Q: The target is holo-[acyl-carrier-protein] synthase from an unclassified Candidatus Omnitrophota organism.

Target sequence: MILGIGTDIIEIDRIQKAIERWGRSFLKHVFHDEEIRYAQKFKFPAQHFAARFAAKEAVYKAIGNNKHLGWKDIKILNDANGKPYCVLSDRKFKHKILISISHTRNYAVASAVIAA

Starting minibinder sequence: MKFTGLYEADSPEKIAEAVREAKKEGEKKITLPISDRKLGTLVLYEVDLVKGEVTSAYAMNPDIPEEELLETEAVKTIIEAAKEQ

A: All the structures and binding outcomes here are computed predictions, not measurements.

Q: After L44G and E46D, how well does the binder bind?

A: Less well than before, by prediction, so the start remains the reference. On the binder's second strand, L44 rests against target W22 and F26, while E46 touches W22 and forms a salt bridge with target R21. The mutant has no reliable pose. Glycine removes a hydrophobic side chain and aspartate shortens the acid's reach, so either could be responsible.

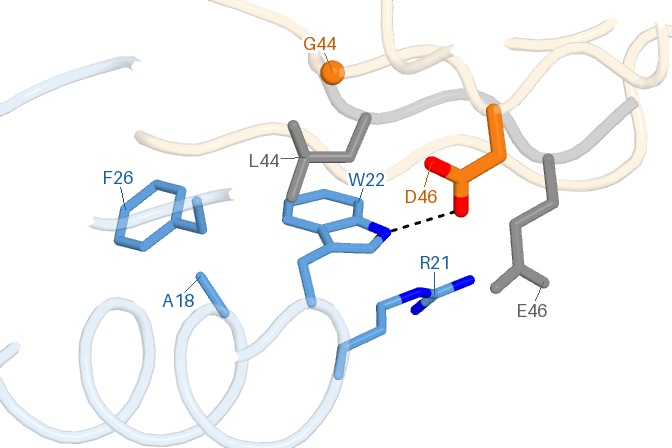
Binder E46D and L44G with target A18, R21, W22 and F26; close-ups show old side chains in gray, new ones in orange and target residues in blue. Each close-up shows one of several predicted models, with close polar atoms joined by dashes; the text counts only contacts that most of the models share.

Q: Evaluate R37K with D48K: better binder, worse binder, or equivalent?

A: A worse binder, as modelled. Binder loop residue R37 pairs with target E57 and hydrogen-bonds to target Y60, whereas binder D48, on the second strand, has no lasting contact. Lysine keeps the charge of R37 but may not reproduce its hydrogen bonding. The mutant cannot be placed confidently, and D48K may also contribute.

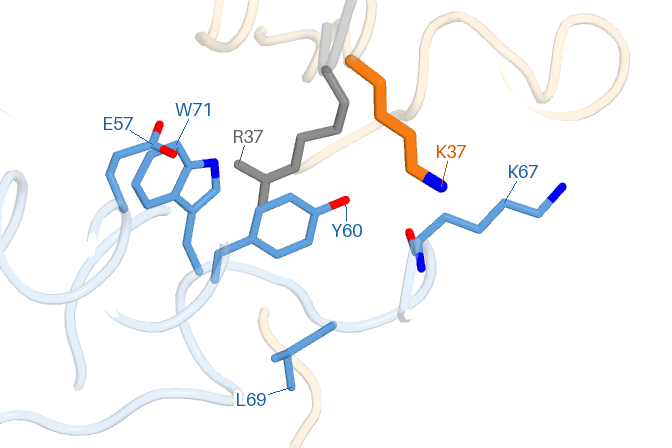
Binder R37K, laid onto the earlier pose, with target E57, Y60, K67, L69 and W71.

Q: In a word or two, what do L6E and M60E do to binding?

A: A large predicted decline. Binder L6, in a loop, lies against target W71, and binder M60, on the third strand, meets target I15, A18, F26 and F53. No dependable pose emerges, but burying acids against such nonpolar surfaces is probably costly.

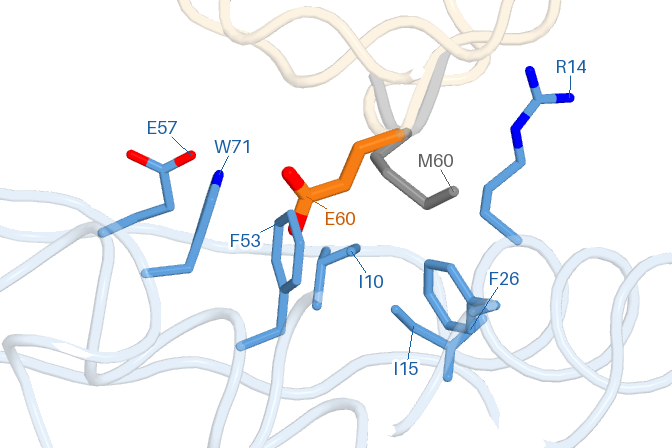
Binder M60E, overlaid on the earlier pose, with target residues including I15, F26 and F53.

Q: How well does it bind with G5Y and Y58E?

A: It is expected to bind far less well. Binder G5, in a loop, only grazes target H29. Binder Y58, on the third strand, lies against target R14 and W22 and hydrogen-bonds to the R14 backbone. The new pose is uncertain; losing that ring, crowding the loop, or both could explain the drop.

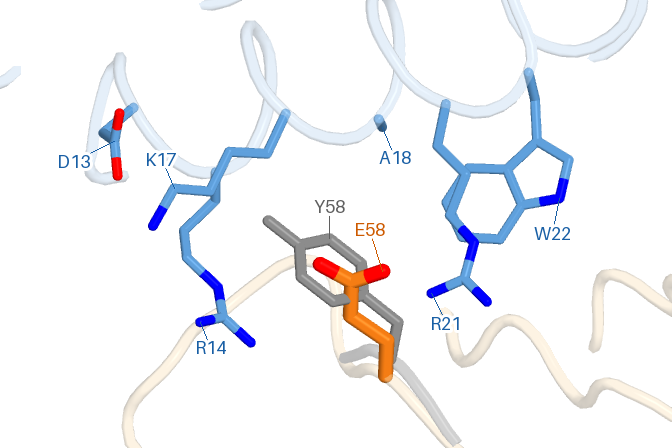
Binder Y58E, laid onto the earlier pose, near target R14, K17, R21 and W22.

Q: Is F3Y better, worse or equivalent?

A: Worse, in the prediction. Binder F3 reaches from a loop to sit among target W22, S25, F26 and H29. Tyrosine adds just a hydroxyl, yet the mutant has no convincing pose, which suggests that this site accommodates extra bulk or polarity poorly.

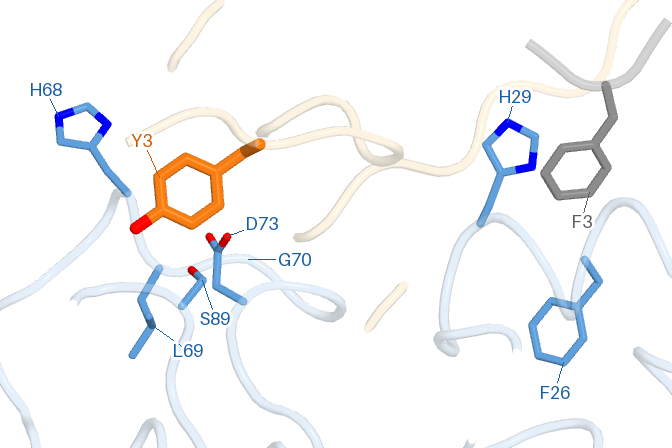
Binder F3Y, superimposed on the earlier pose, with target residues including F26 and H29.

Q: Briefly, what is the consequence of F3I with Y58L?

A: A predicted decline. Both binder positions stay hydrophobic but lose the aromatic rings that meet target W22 and its neighbours. Shape may therefore matter as well as greasiness, though the pose is unresolved and the two effects cannot be separated here.

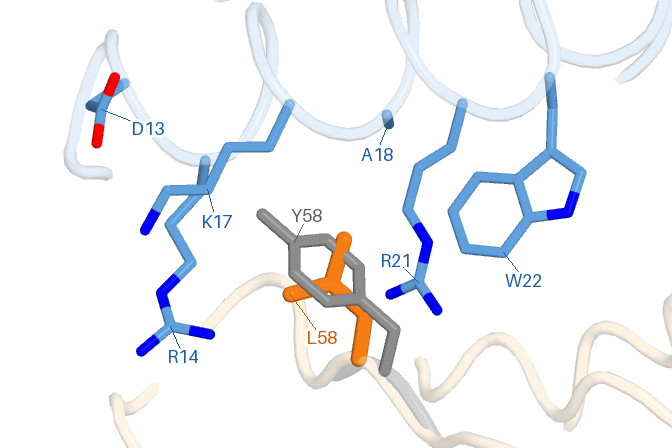
Binder Y58L with target R14, K17, A18, R21 and W22.

Q: After E8D and Y58N, how does binding compare?

A: It is predicted to be far weaker. Binder E8, in a loop, has no consistent partner, so suspicion falls on Y58N: a small amide is unlikely to cover target R14 and W22 as the ring does. There is no trustworthy pose to confirm this.

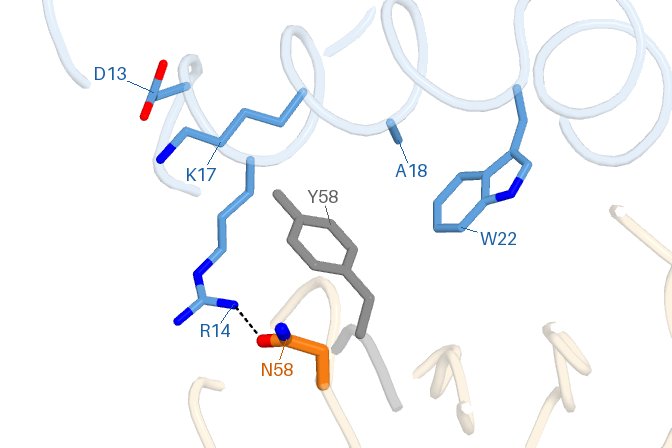
Binder Y58N beside target D13, R14, K17, A18 and W22.

Q: Evaluate E8R: better, worse or equivalent?

A: Equivalent, as computed, and the start is still the reference. Where the binder's glutamate has no stable contact, arginine touches target K67 and hydrogen-bonds to its backbone. Bringing positive charges together may offset that gain.

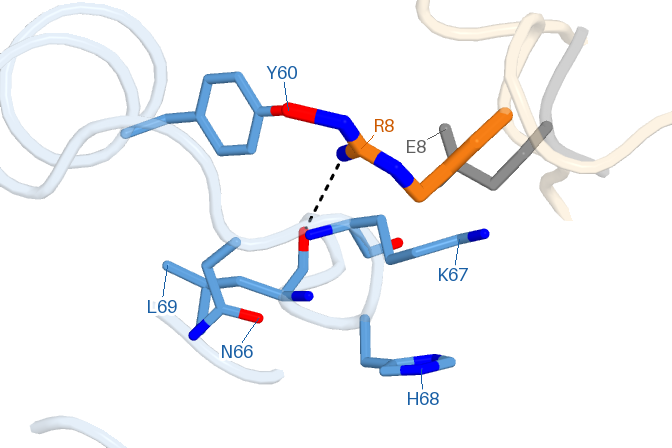
Binder E8R with target Y60, N66, K67, H68 and L69.

Q: How would you sum up S11Q?

A: A predicted improvement, and this mutant becomes the reference. Neither serine nor glutamine at this binder loop position holds a steady contact with the target, so the contacts do not explain the gain.

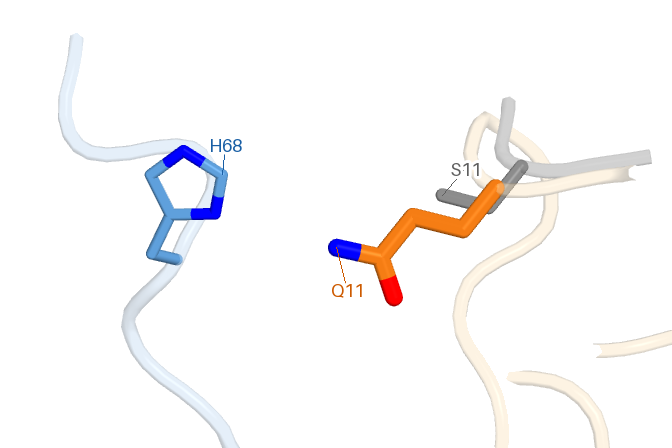
Binder S11Q with target H68.

Q: How well does that reference bind after Y58L alone?

A: Less well, the prediction says. Binder Y58 hydrogen-bonds to both the backbone and side chain of target R14 and leans on R14 and target W22. Leucine cannot make those bonds and only brushes target R14, K17 and W22. A new contact between binder P62 and target E11 apparently does not compensate.

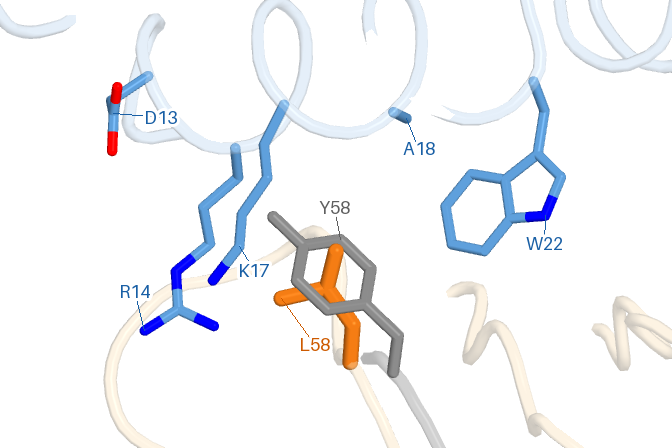
Binder Y58L among target D13, R14, K17, A18 and W22.

Q: With Q11 in the binder, is F3Y better, worse or equivalent?

A: Worse, as modelled. Tyrosine loses phenylalanine's contacts with target W22, S25 and F26 and scarcely reaches target H29, which binder P33 now meets. This fits the idea that the hydroxyl is hard to accommodate.

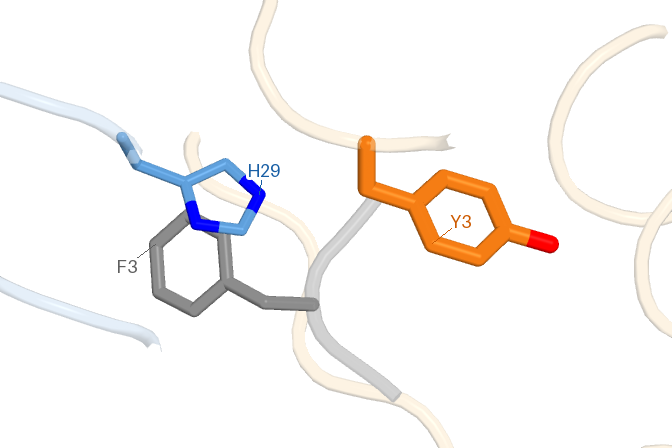
Binder F3Y near target H29, with the old binder laid onto the new pose.

Q: In short, what does T4N do?

A: It brings a predicted decline. The backbone of binder T4 hydrogen-bonds to target H29, while N4 keeps no regular contact. Since the lost bond comes from the main chain, the side chain may act indirectly, through the shape of the loop.

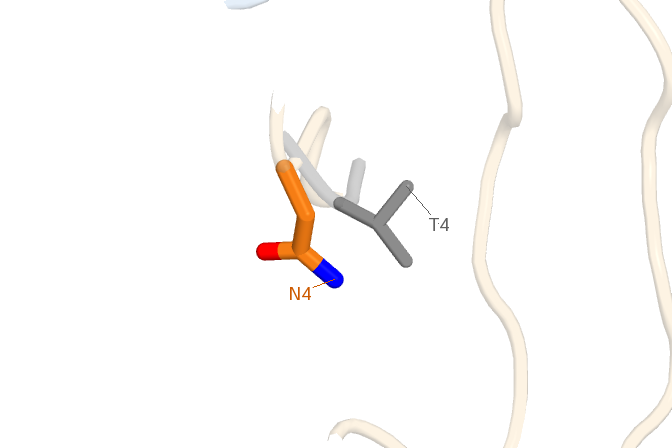
Binder T4N, with no target residue near enough to draw.

Q: After M60L, how well does it bind?

A: About as well as before, by prediction, so the reference keeps methionine. Either side chain sits against target F26 and F53, suggesting that nonpolar bulk is what counts. Elsewhere, binder E46 gains a hydrogen bond to target W22 and binder N61 engages target I9 and I10, while binder L42 loses target F53.

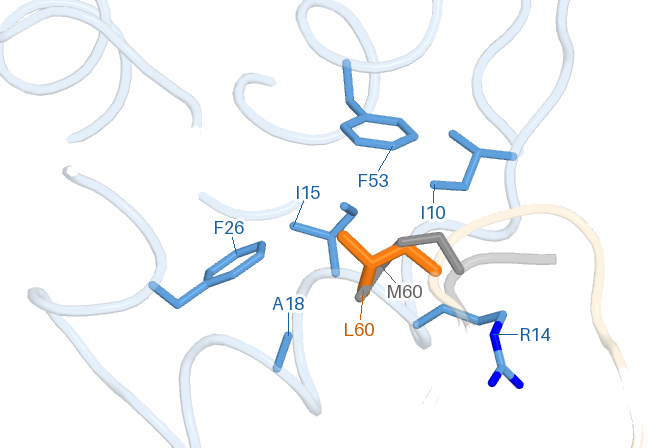
Binder M60L with target I10, I15, A18, F26 and F53.

Q: Evaluate T4V with S35R: better, worse or equivalent?

A: Better, as computed, and both mutations join the reference. On the binder's first strand, position 35 trades a hydrogen bond to target W71 for a salt bridge with target E57 and contact with target Y60. Binder V4 loses the backbone bond to target H29, so that bond seems dispensable here.

Hydrogen bonds also rearrange: binder E8 and E46 gain them to target Y60 and W22, while binder T31 and R37 lose theirs to target W22 and the L69 backbone. The salt bridge is a plausible source of the gain, but neither mutation appears alone.

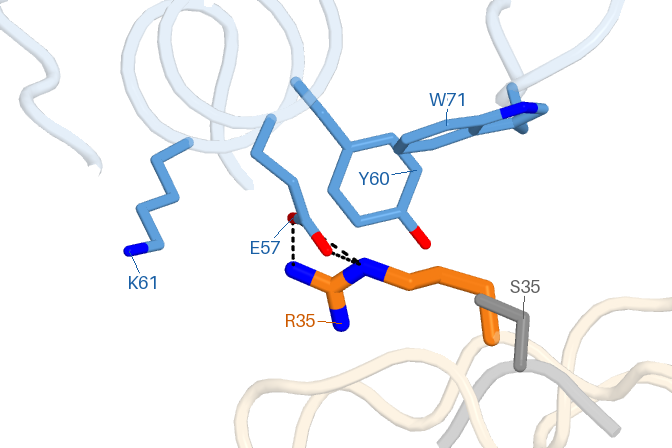
Binder S35R with target E57, Y60, K61 and W71.

Q: What is the short verdict on F3H?

A: A steep predicted decline. Histidine keeps a ring but is smaller and more polar than phenylalanine, and probably suits the surface around target W22 and F26 poorly. Its own contacts are unknown, because the mutant has no reliable placement.

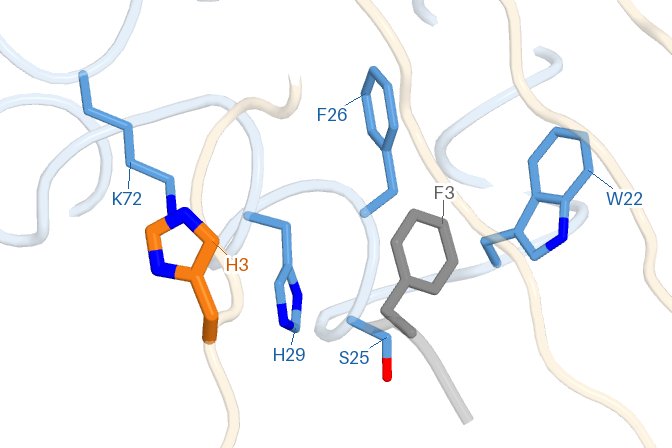
Binder F3H, laid onto the earlier pose, with target W22, S25, F26 and H29.

Q: With V4 and R35 in the binder, how well does it bind after F3Y?

A: Far less well, according to the prediction. Tyrosine retains target H29 but gives up target W22, S25 and F26. Binder M60 and P62 pick up contacts with target R14 and E11, respectively, which seem a poor substitute.

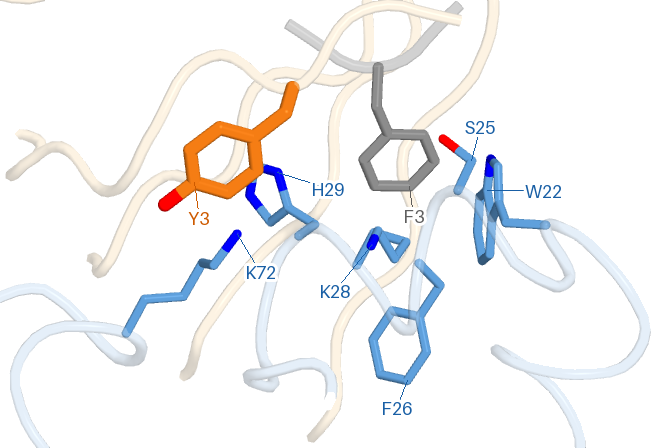
Binder F3Y beside target W22, S25, F26, K28 and H29.

Q: Do T31V and T41Y make a better, worse or equivalent binder?

A: A better one, as modelled, and both are carried into the reference. On the first strand, binder T31 only skims target W22, whereas valine settles against it. Swapping a hydroxyl for a methyl plausibly suits that ring. On the second strand, binder position 41 goes from glancing contact with target E57 to no persistent partner. Binder Q11 also now touches target K67. The credit belongs to the pair.

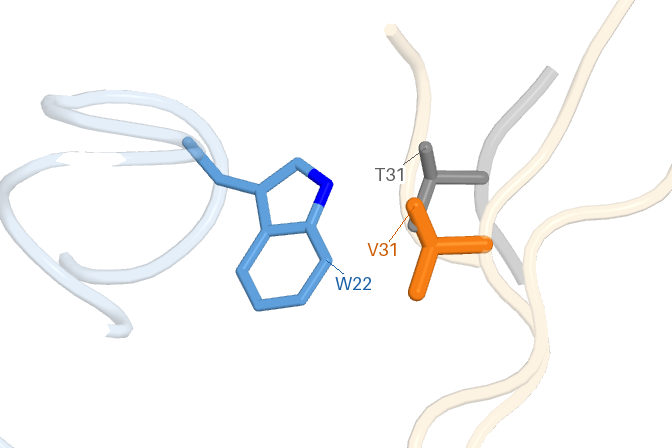
Binder T31V with target W22.

Q: Describe the effect of P33L and Y58D.

A: A large predicted decline, with a shifted pose. Binder P33, on the first strand, contacts target W71, but leucine meets target F26 instead. Binder D58 forms a salt bridge with target R14 while losing tyrosine's packing against R14 and W22.

Binder M1, G5 and E8 lose hydrogen bonds, although binder R37 gains them to target Y60 and the L69 backbone. Either mutation could drive the shift, and the new charge pair does not appear to make up for it.

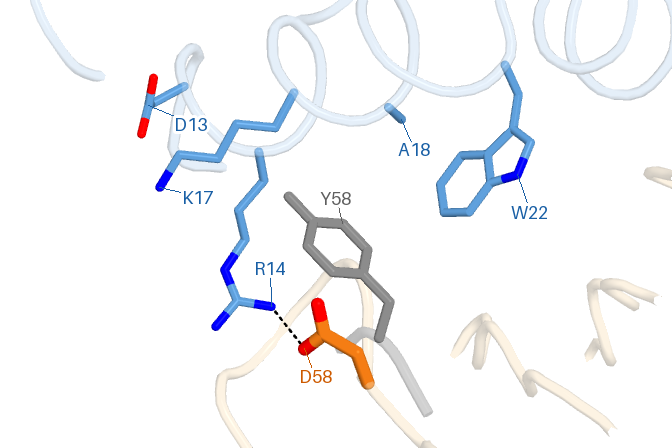
Binder Y58D with target D13, R14, K17, A18 and W22.

Q: After M1K and F3Y, how well does the binder bind?

A: It is expected to bind far less well, so the reference stands. The backbone of binder M1 hydrogen-bonds to target S25, a link that K1 lacks. Binder Q11 loses target K67, while binder R37 gains a hydrogen bond to target Y60. Here binder Y3 keeps all of phenylalanine's neighbours, so lost packing at that position cannot be the explanation. An unfavorably buried hydroxyl, the altered terminus, or both may be.

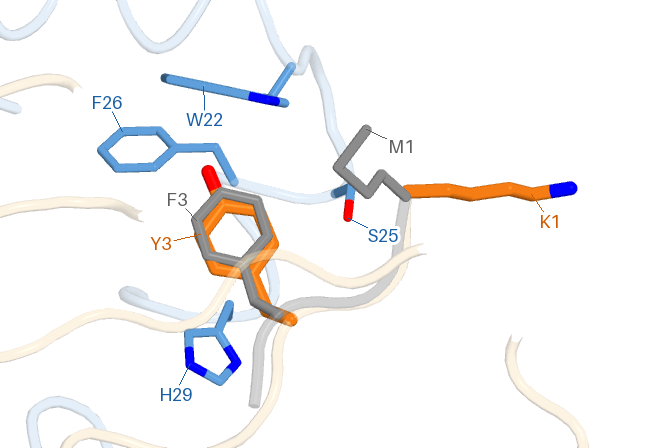
Binder F3Y and M1K with target W22, S25, F26 and H29.

Q: Which design ranks highest overall?

A: The one carrying T4V, S11Q, T31V, S35R and T41Y. It is predicted to bind far better than the start, and its interface is modelled with confidence.

Its sequence: MKFVGLYEADQPEKIAEAVREAKKEGEKKIVLPIRDRKLGYLVLYEVDLVKGEVTSAYAMNPDIPEEELLETEAVKTIIEAAKEQ

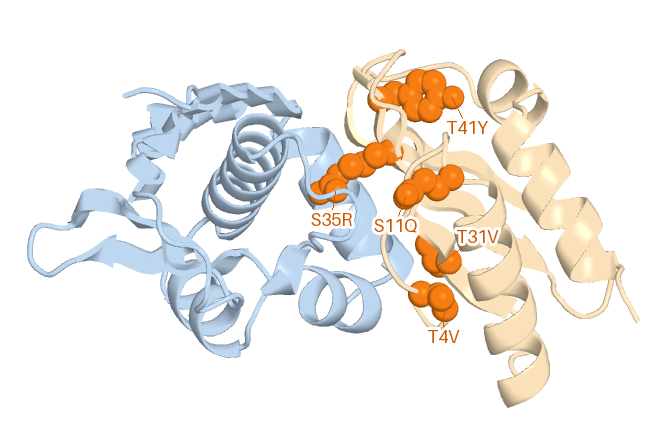
The whole final complex, with the target pale blue, the binder pale orange and side chains that differ from the start as orange spheres.

Q: What does this target want from a binder?

A: The predictions favor nonpolar cover for the target's helical surface around W22 and F26. The clearest preferences are phenylalanine at binder position 3 and tyrosine at 58, which combines packing with hydrogen bonds to target R14. Binder position 60 accepts methionine or leucine against target F26 and F53. Binder V31 and L44 add cover for target W22, and binder L6, P33 and L42 meet target W71, though no single mutation isolates their roles.

Around that core, the favored design matches charges: binder R35 with target E57, binder E46 with target R21, binder D63 with target R14 and binder D10 with target K67. Binder R37 lies against target Y60. Glutamine is preferred to serine at binder position 11, for unclear reasons.

The predictions argue against tyrosine or histidine at binder position 3, asparagine at 4 and leucine at 58. Paired mutations also caution against small polar or acidic residues at 58, acids at 6 and 60, and trimming 44 and 46. An added polar contact is not favored when it comes at the expense of the aromatic and hydrophobic packing.